The site on this DUF3489 domain-containing protein asks a binder for two kinds of chemistry at once. One target helix presents a low patch of G65, A66, A68 and G69, with little side chain to grip, between the charged R64, K73 and K74. Near its start sit W58 and the polar Q59, Q60, H61 and S62. A binder has to cover the flat part without stranding the polar groups around it.

Target sequence: MTQDTPSKRRPRRMAREPQPEGAVAAPAKEPSHLDQLQDLLSRQGGATIADMVAATGWQQHSVRGAMAGALKKKRGLVITSDKIDGLRRYRASLPS

Starting binder: SRRRRLMRYLKRLGRYLARNFDYLERYFANPDDPGVNMLYNIEDSYQNRDWEELEEDYEDYEDLDDVLDYLRRNMDFRSDRDARRFMRRIRRL

Predicted starting complex, target first:
């Protein structure tokens, strides 16, 4: 398995994984990566880590962190998972 | 080894975060930054004792400096002073 080394890092106000340069851009009105993750997790069938990485471009640790913090603690989502055919799938819902 | 040392550091950082995260959020300009997500991941792995996942999640990282570089580049702080205080604090764990 080929691994990418982090080549460029910038602290930014936007939630973006390693960005080569800081474009001076105001936050857009488009759905955030967190919104994308919530939508993906809310679908029938949920999402794997690979699905969430592909959707956001984030590293695995950031996807897991978003579930643990921003989605669960801040947005109040209930996140569950189960292993099907050796692959873990995560699902999210709002508490009733 | 460097790998074992990094894992010990991440466990110490996780413990520190578990005890202090609410207070530390005062340093973060945007709680949705990917760097803040990294901190949540480390805290959660510590709280659940998910060491295998912690090792897998950080397999591309060689040492403490790689972690600090990621945080520095992937999260905004309220000020440069806050950034230096936060980074100094966690580097010494």
């Amino acid at each position: 398995m080929t691994q990418d080394t982090p080549s460029k890092r910038r602290p930014r106000r936007m939630a973006r994984e390693p960005q080569p340069e800081g474009a001076v851009a105001a936050p857009a009105k488009e759905p955030s990566h967190l919104d994308q993750l919530q939508d993906l997790l809310s679908r029938q069938g949920g999402a794997t880590i690979a699905d969430m990485v592909a959707a956001t471009g984030w590293q695995q640790h950031s996807v897991r962190g978003a579930m643990a913090g921003a989605l669960k603690k801040k947005r109040g989502l209930v996140i569950t998972s189960d292993k099907i055919d050796g692959l873990r799938r995560y699902r999210a819902s709002l508490p009733s | 080894s460097r790998r074992r040392r990094l894992m010990r550091y991440l466990k110490r950082l996780g413990r520190y975060l578990a005890r202090n995260f609410d207070y530390l959020e005062r340093y973060f300009a945007n709680p949705d930054d990917p760097g803040v997500n990294m901190l949540y991941n480390i805290e959660d792995s510590y709280q659940n004792r998910d060491w295998e996942e912690l090792e897998e999640d950080y397999e591309d990282y060689e040492d403490l400096d790689d972690v600090l570089d990621y945080l520095r580049r992937n999260m905004d702080f309220r000020s440069d002073r806050d950034a230096r205080r936060f980074m100094r604090r966690i580097r010494r764990l």

The starting design lays its second helix across the patch, with its third beside the target's H61 and R64. All structures and binding changes here come from computation, and none is measured. Each variant is built on the current lead, the best design so far, and compared with it.

The first variant, D33N, is predicted to make no real difference and is not kept. Neither aspartate nor asparagine at this binder loop position touches the target steadily, so the charge seems to matter little, although the pose shifts.

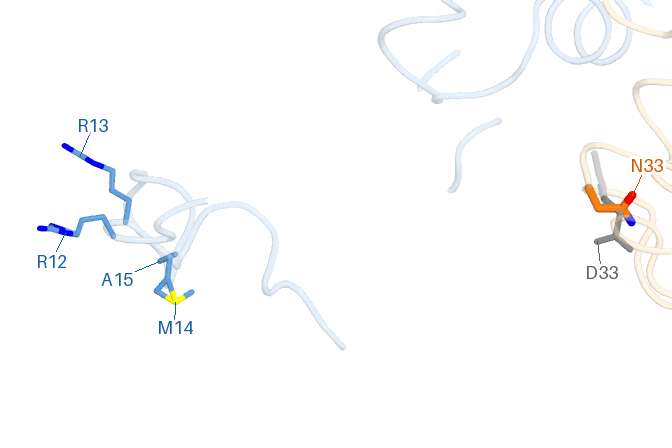
D33N near target R12 to A15, with the old side chain gray, the new one orange and target residues blue. These views use one predicted model apiece and draw its polar contacts as dashes; the text goes by what most predictions agree on, which may be fewer bonds.

For this binder, Y40W/Y58H is expected to hinder binding. The tryptophan still covers target G65 and G69 and now reaches K73, but the pose moves and binder E43 loses its salt bridge to that lysine. At binder 58, histidine only grazes the target H61 that tyrosine lay against. Either edit could be responsible.

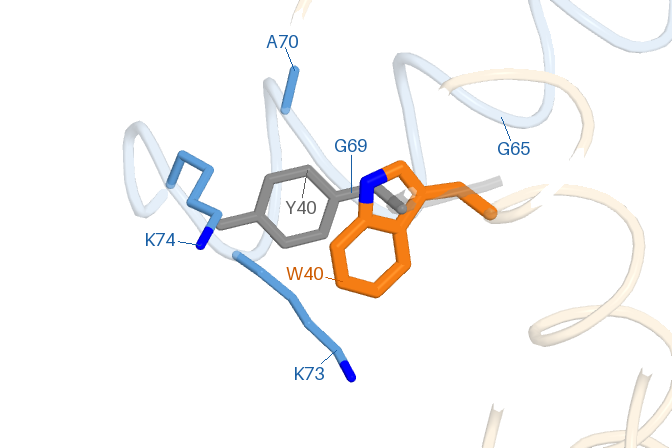
Y40W with target G65, G69, A70, K73 and K74.

The modeled complex suggests that Y58W/R73H loosens binding greatly. No reliable pose emerges, so there are no new contacts to read. Binder R73 had no steady partner whereas Y58 rested on target H61, which makes the bulkier ring my suspect, though it is not tested alone.

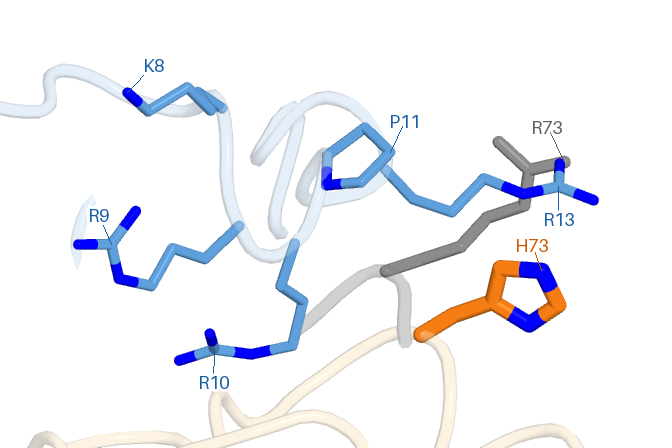
R73H near target K8, R9, R10, P11 and R13.

Take P34A next. It helps predicted binding and becomes the current lead. The proline, in the binder's second helix, only brushed target E17, W58 and S62; alanine packs against W58 and hydrogen-bonds to S62 through its backbone. Proline has no amide hydrogen to donate, so freeing that group plausibly explains the gain. In the shifted pose, binder N37 also reaches target W58, while binder Y61 loses its hydrogen bond to target Q59.

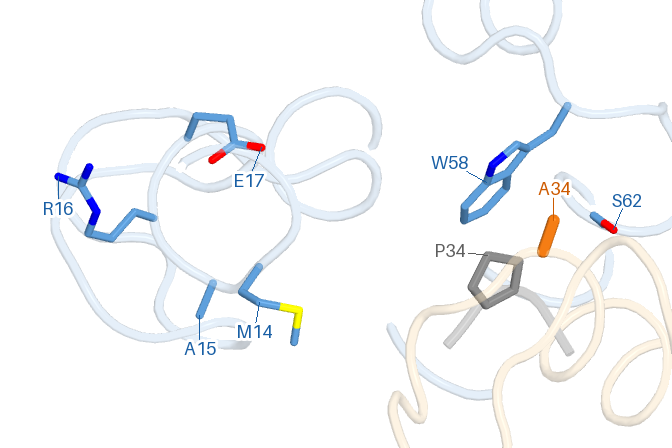
P34A with target E17, W58 and S62.

With Y40G/D57S, computed binding is sharply diminished, and the model cannot place the binder with confidence. Binder Y40 covered the target's glycines, while D57 hydrogen-bonded to target Q60, leaned on H61 and paired with R64. Removing a ring and a charge together probably leaves too little to hold the pose.

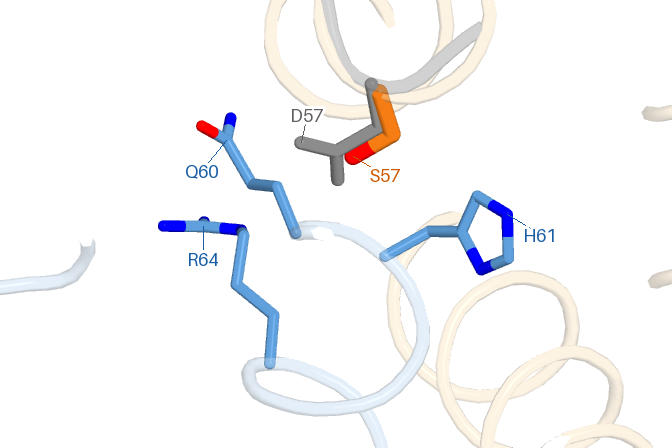
D57S, laid onto the earlier pose, with target Q60, H61 and R64.

For Y58L, the predicted verdict is strongly detrimental. Leucine still packs on target H61, and the shifted pose even adds contacts with target E17 and Q60, so the contacts do not explain the loss. With the histidine and tryptophan variants in mind, I infer that tyrosine's particular size and shape suit this spot.

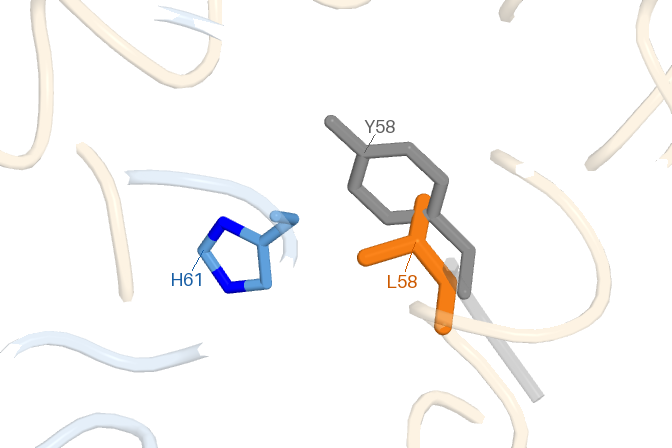
Y58L beside target H61, with the old binder laid onto the new pose.

M38V comes out as a predicted regression from the current lead. Valine touches target H61 as methionine did, but the pose slips: binder A34 loses its hold on target W58 and S62, and binder N37 leaves W58. New contacts with target R13, M14 and E17 apparently do not compensate.

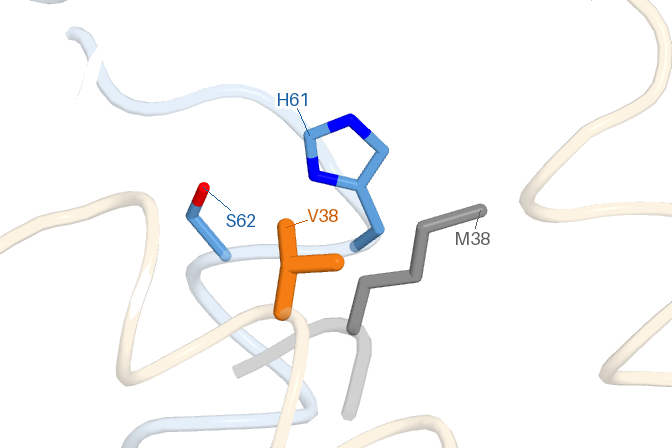
M38V with target H61 and S62.

D32V/D57E should, by the model, hinder binding severely. Valine keeps the binder loop on target L34 and adds A70. Glutamate retains the salt bridge to target R64 but loses the hydrogen bond to Q60 as the pose shifts. Charge alone may be insufficient at binder 57, though the valine could share the blame.

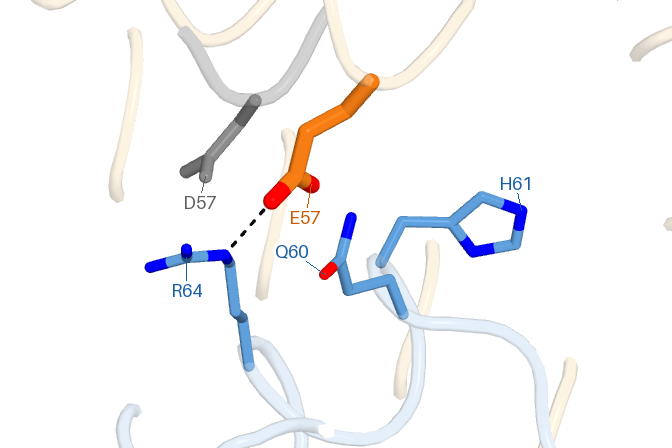
D57E with target Q60, H61 and R64.

The model suggests that Y40E/D57A loosens binding a great deal. Binder E40 pairs with target K73 but uncovers G69, and A57 keeps only its packing on target H61. Other salt bridges rearrange, with binder D32 replacing E25 at target K74 and binder E56 reaching R64. Fresh ion pairs seem a poor exchange for what the ring and aspartate supplied.

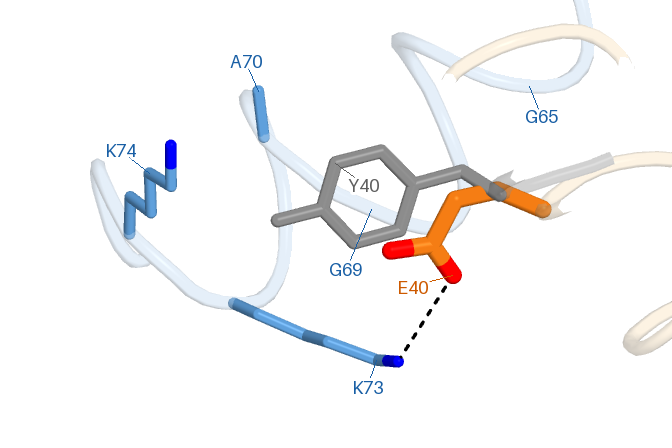
Y40E with target G65, G69, A70, K73 and K74.

Now consider D32W/Y70H. It leaves predicted binding about the same, and the current lead stands. Binder 32 trades target L34 for A70 and K74. Histidine at binder 70 keeps target H61 but gives up Q59 and the hydrogen bond to S62, while binder Y61 regains Q59. Both positions may be tolerant, or the effects may cancel.

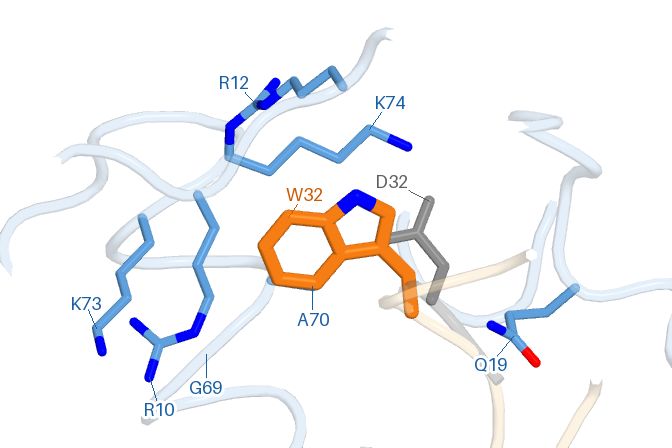
D32W with target G69, A70, K73 and K74, the old binder laid onto the new pose.

With M38Q, modeled binding is greatly diminished. Glutamine has roughly methionine's reach and also packs on target H61, so the contacts offer no explanation. One possibility is that burying an amide there costs more than burying a thioether.

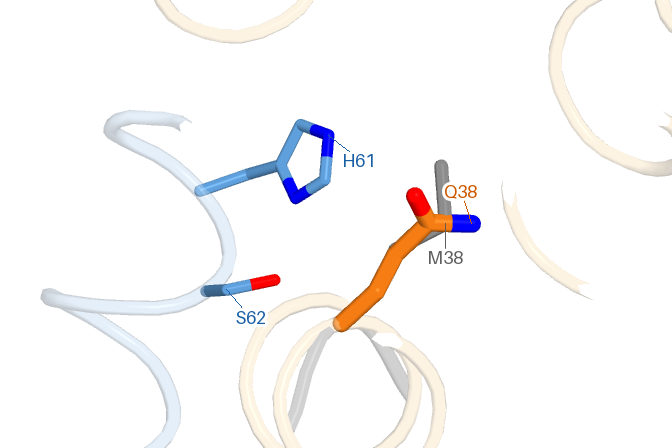
M38Q with target H61 and S62.

D44N is computed to be inconsequential and is not carried forward. Both side chains rest on target A68, whose methyl group offers a charge nothing to pair with.

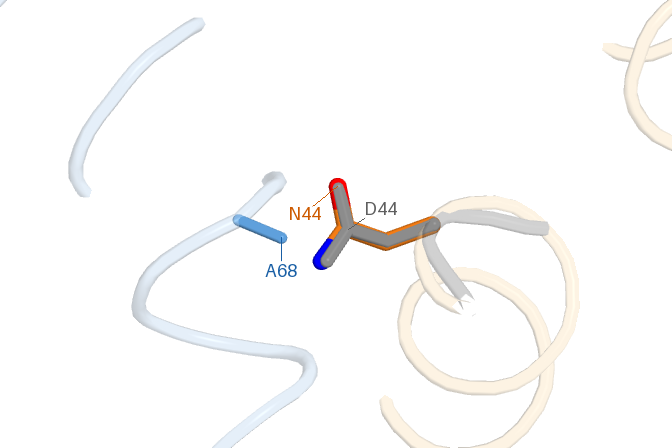
D44N beside target A68, with the old binder laid onto the new pose.

M38F registers as a predicted step back from the current lead. The ring meets target H61 just as methionine does. Being nonpolar is apparently not enough; I suspect a flexible, unbranched chain fits the histidine best.

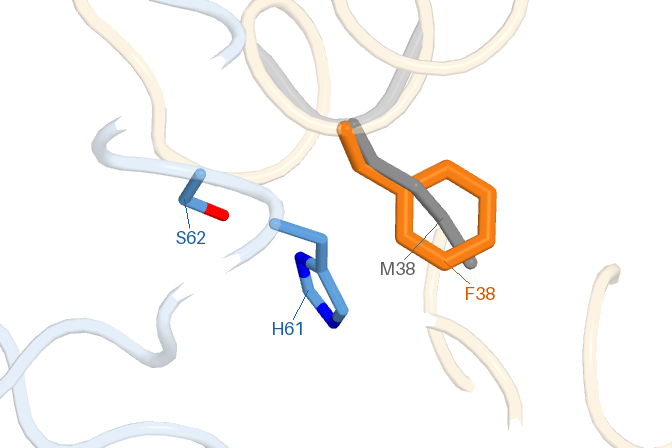
M38F with target H61 and S62, the old binder laid onto the new pose.

For this binder, E25A/D32T is predicted to hinder binding. Threonine preserves the contact with target L34, but alanine cannot make the glutamate's salt bridge to target K74, and the pose moves. The lost ion pair is the likelier cause, though it is not isolated.

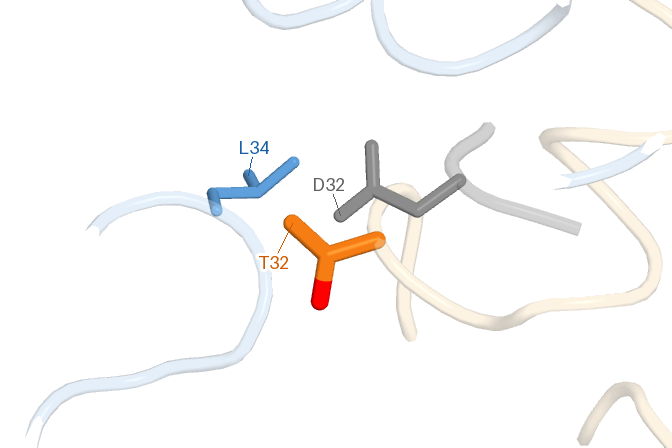
D32T beside target L34.

The calculation suggests that N41S/D57I loosens binding drastically. No trustworthy pose remains. Binder N41 packed on target H61 and hydrogen-bonded to its backbone, while D57 engaged Q60, H61 and R64. Shortening one and making the other nonpolar presumably undermines the same polar cluster from both sides.

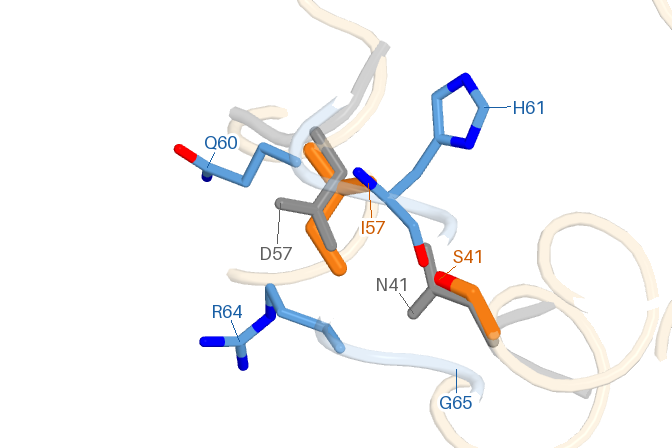
N41S/D57I, laid onto the earlier pose, with target Q60, H61, R64 and G65.

Turn to A34E/Y70M. It helps predicted binding greatly and becomes the current lead. Glutamate keeps alanine's contacts, packs on target S62, and adds hydrogen bonds to S62 and the backbone of Q59. A carboxylate suits the start of a helix, where backbone amides need partners. Methionine only skims the target Q59, H61 and S62 that binder Y70 engaged, and binder Y61 recovers its bond to Q59. The contacts point to the glutamate, but the edits are not separated.

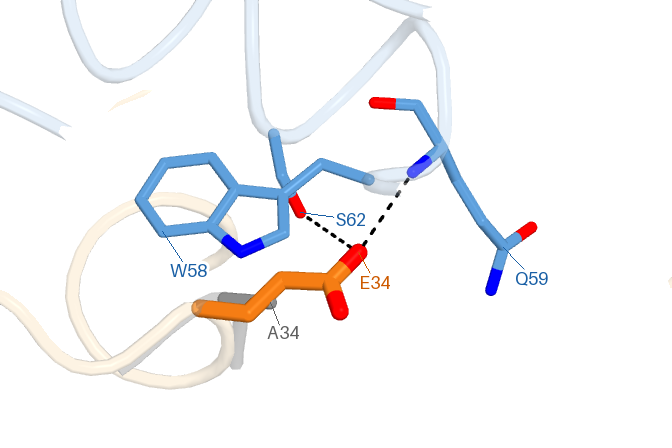
A34E with target W58, Q59 and S62.

With E34I/M38L, predicted binding falls steeply. Isoleucine packs on target W58 and S62 but makes none of the glutamate's hydrogen bonds, while leucine stays on H61. The pose shifts, drawing binder N37 away from target W58 and S62 toward G65 and A70. Both edits are suspect, given how other replacements of M38 fare.

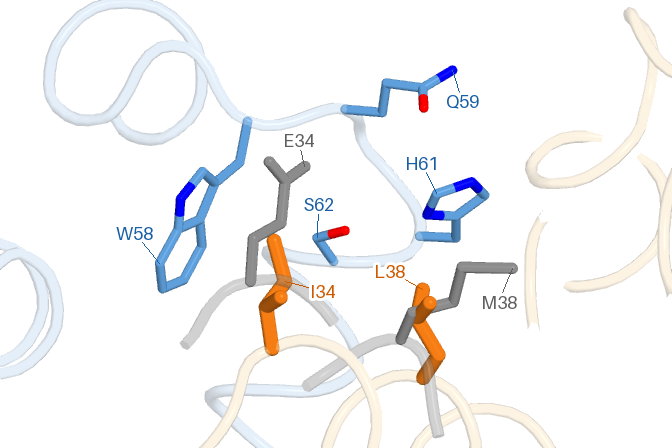
E34I/M38L with target W58, Q59, H61 and S62.

The computed verdict on N37Q/D66G is beneficial, and it becomes the current lead. Glutamine retains target W58, S62 and A66, adds G65, and hydrogen-bonds to the backbone of A70. Binder 66 has no steady contact either way, so the longer amide is the likelier contributor. The gain comes despite some losses, including binder E34's backbone bond to target S62 and binder Y61's bond to Q59.

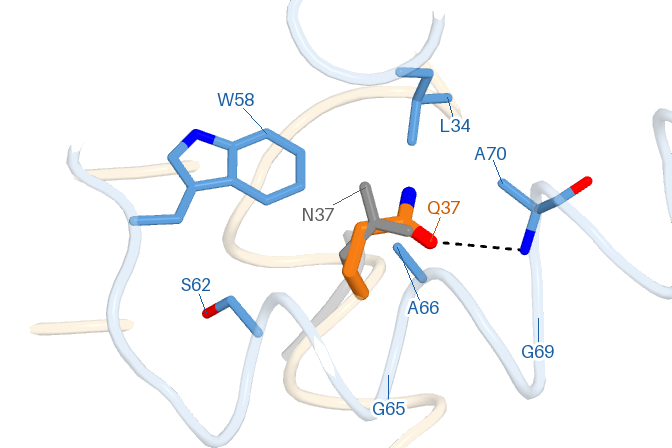
N37Q with target W58, S62, G65, A66 and A70.

N41T is a predicted regression from the current lead. Threonine keeps the contacts with target H61 and adds a hydrogen bond to the G65 backbone. But the pose shifts, breaking the hydrogen bonds from binder Q37, D57 and Y61 to target A70, Q60 and H61, respectively. The local gain seems to cost the neighbors their alignment.

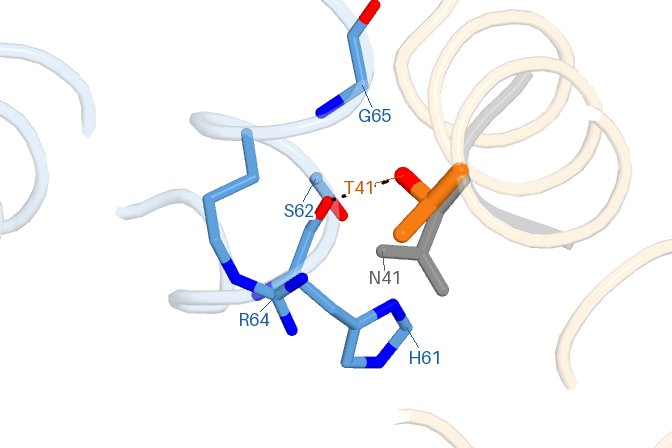
N41T with target H61, S62, R64 and G65, the old binder laid onto the new pose.

The best design overall carries P34E/N37Q/D66G/Y70M, with position 34 reached by way of alanine. It is predicted to bind far better than the start, with a confidently modeled interface.

Final binder: SRRRRLMRYLKRLGRYLARNFDYLERYFANPDDEGVQMLYNIEDSYQNRDWEELEEDYEDYEDLDGVLDMLRRNMDFRSDRDARRFMRRIRRL

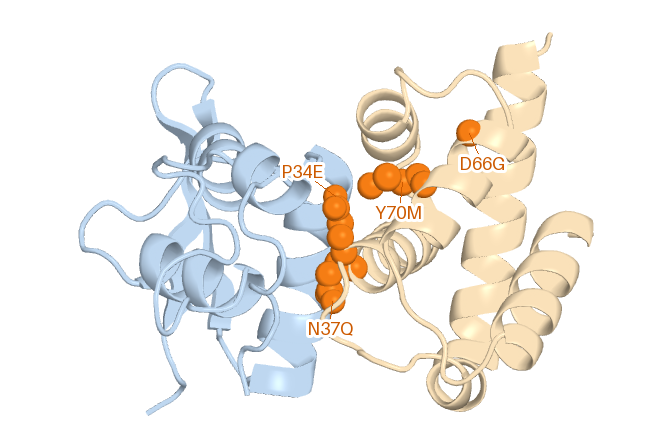
The final complex, with the target pale blue, the binder pale orange and the changed side chains as orange spheres.

The predictions favor a binder that fits closely around target H61 and satisfies the polar groups nearby. Single edits give the firmest evidence: methionine at binder 38, asparagine at 41, tyrosine at 58, and no proline at 34. Paired edits support glutamate at 34 for target Q59 and S62, glutamine at 37 along the low patch, tyrosine at 40 over the glycines, and aspartate at 57 between target Q60 and R64. Binder E25, E43 and E53 meet target K74, K73 and R64 at the rim, while binder 33 and 44 can lose their charge without evident cost. The modeled outcomes argue against swapping even similar side chains around target H61, and against chasing a new contact that pulls the existing hydrogen bonds out of line.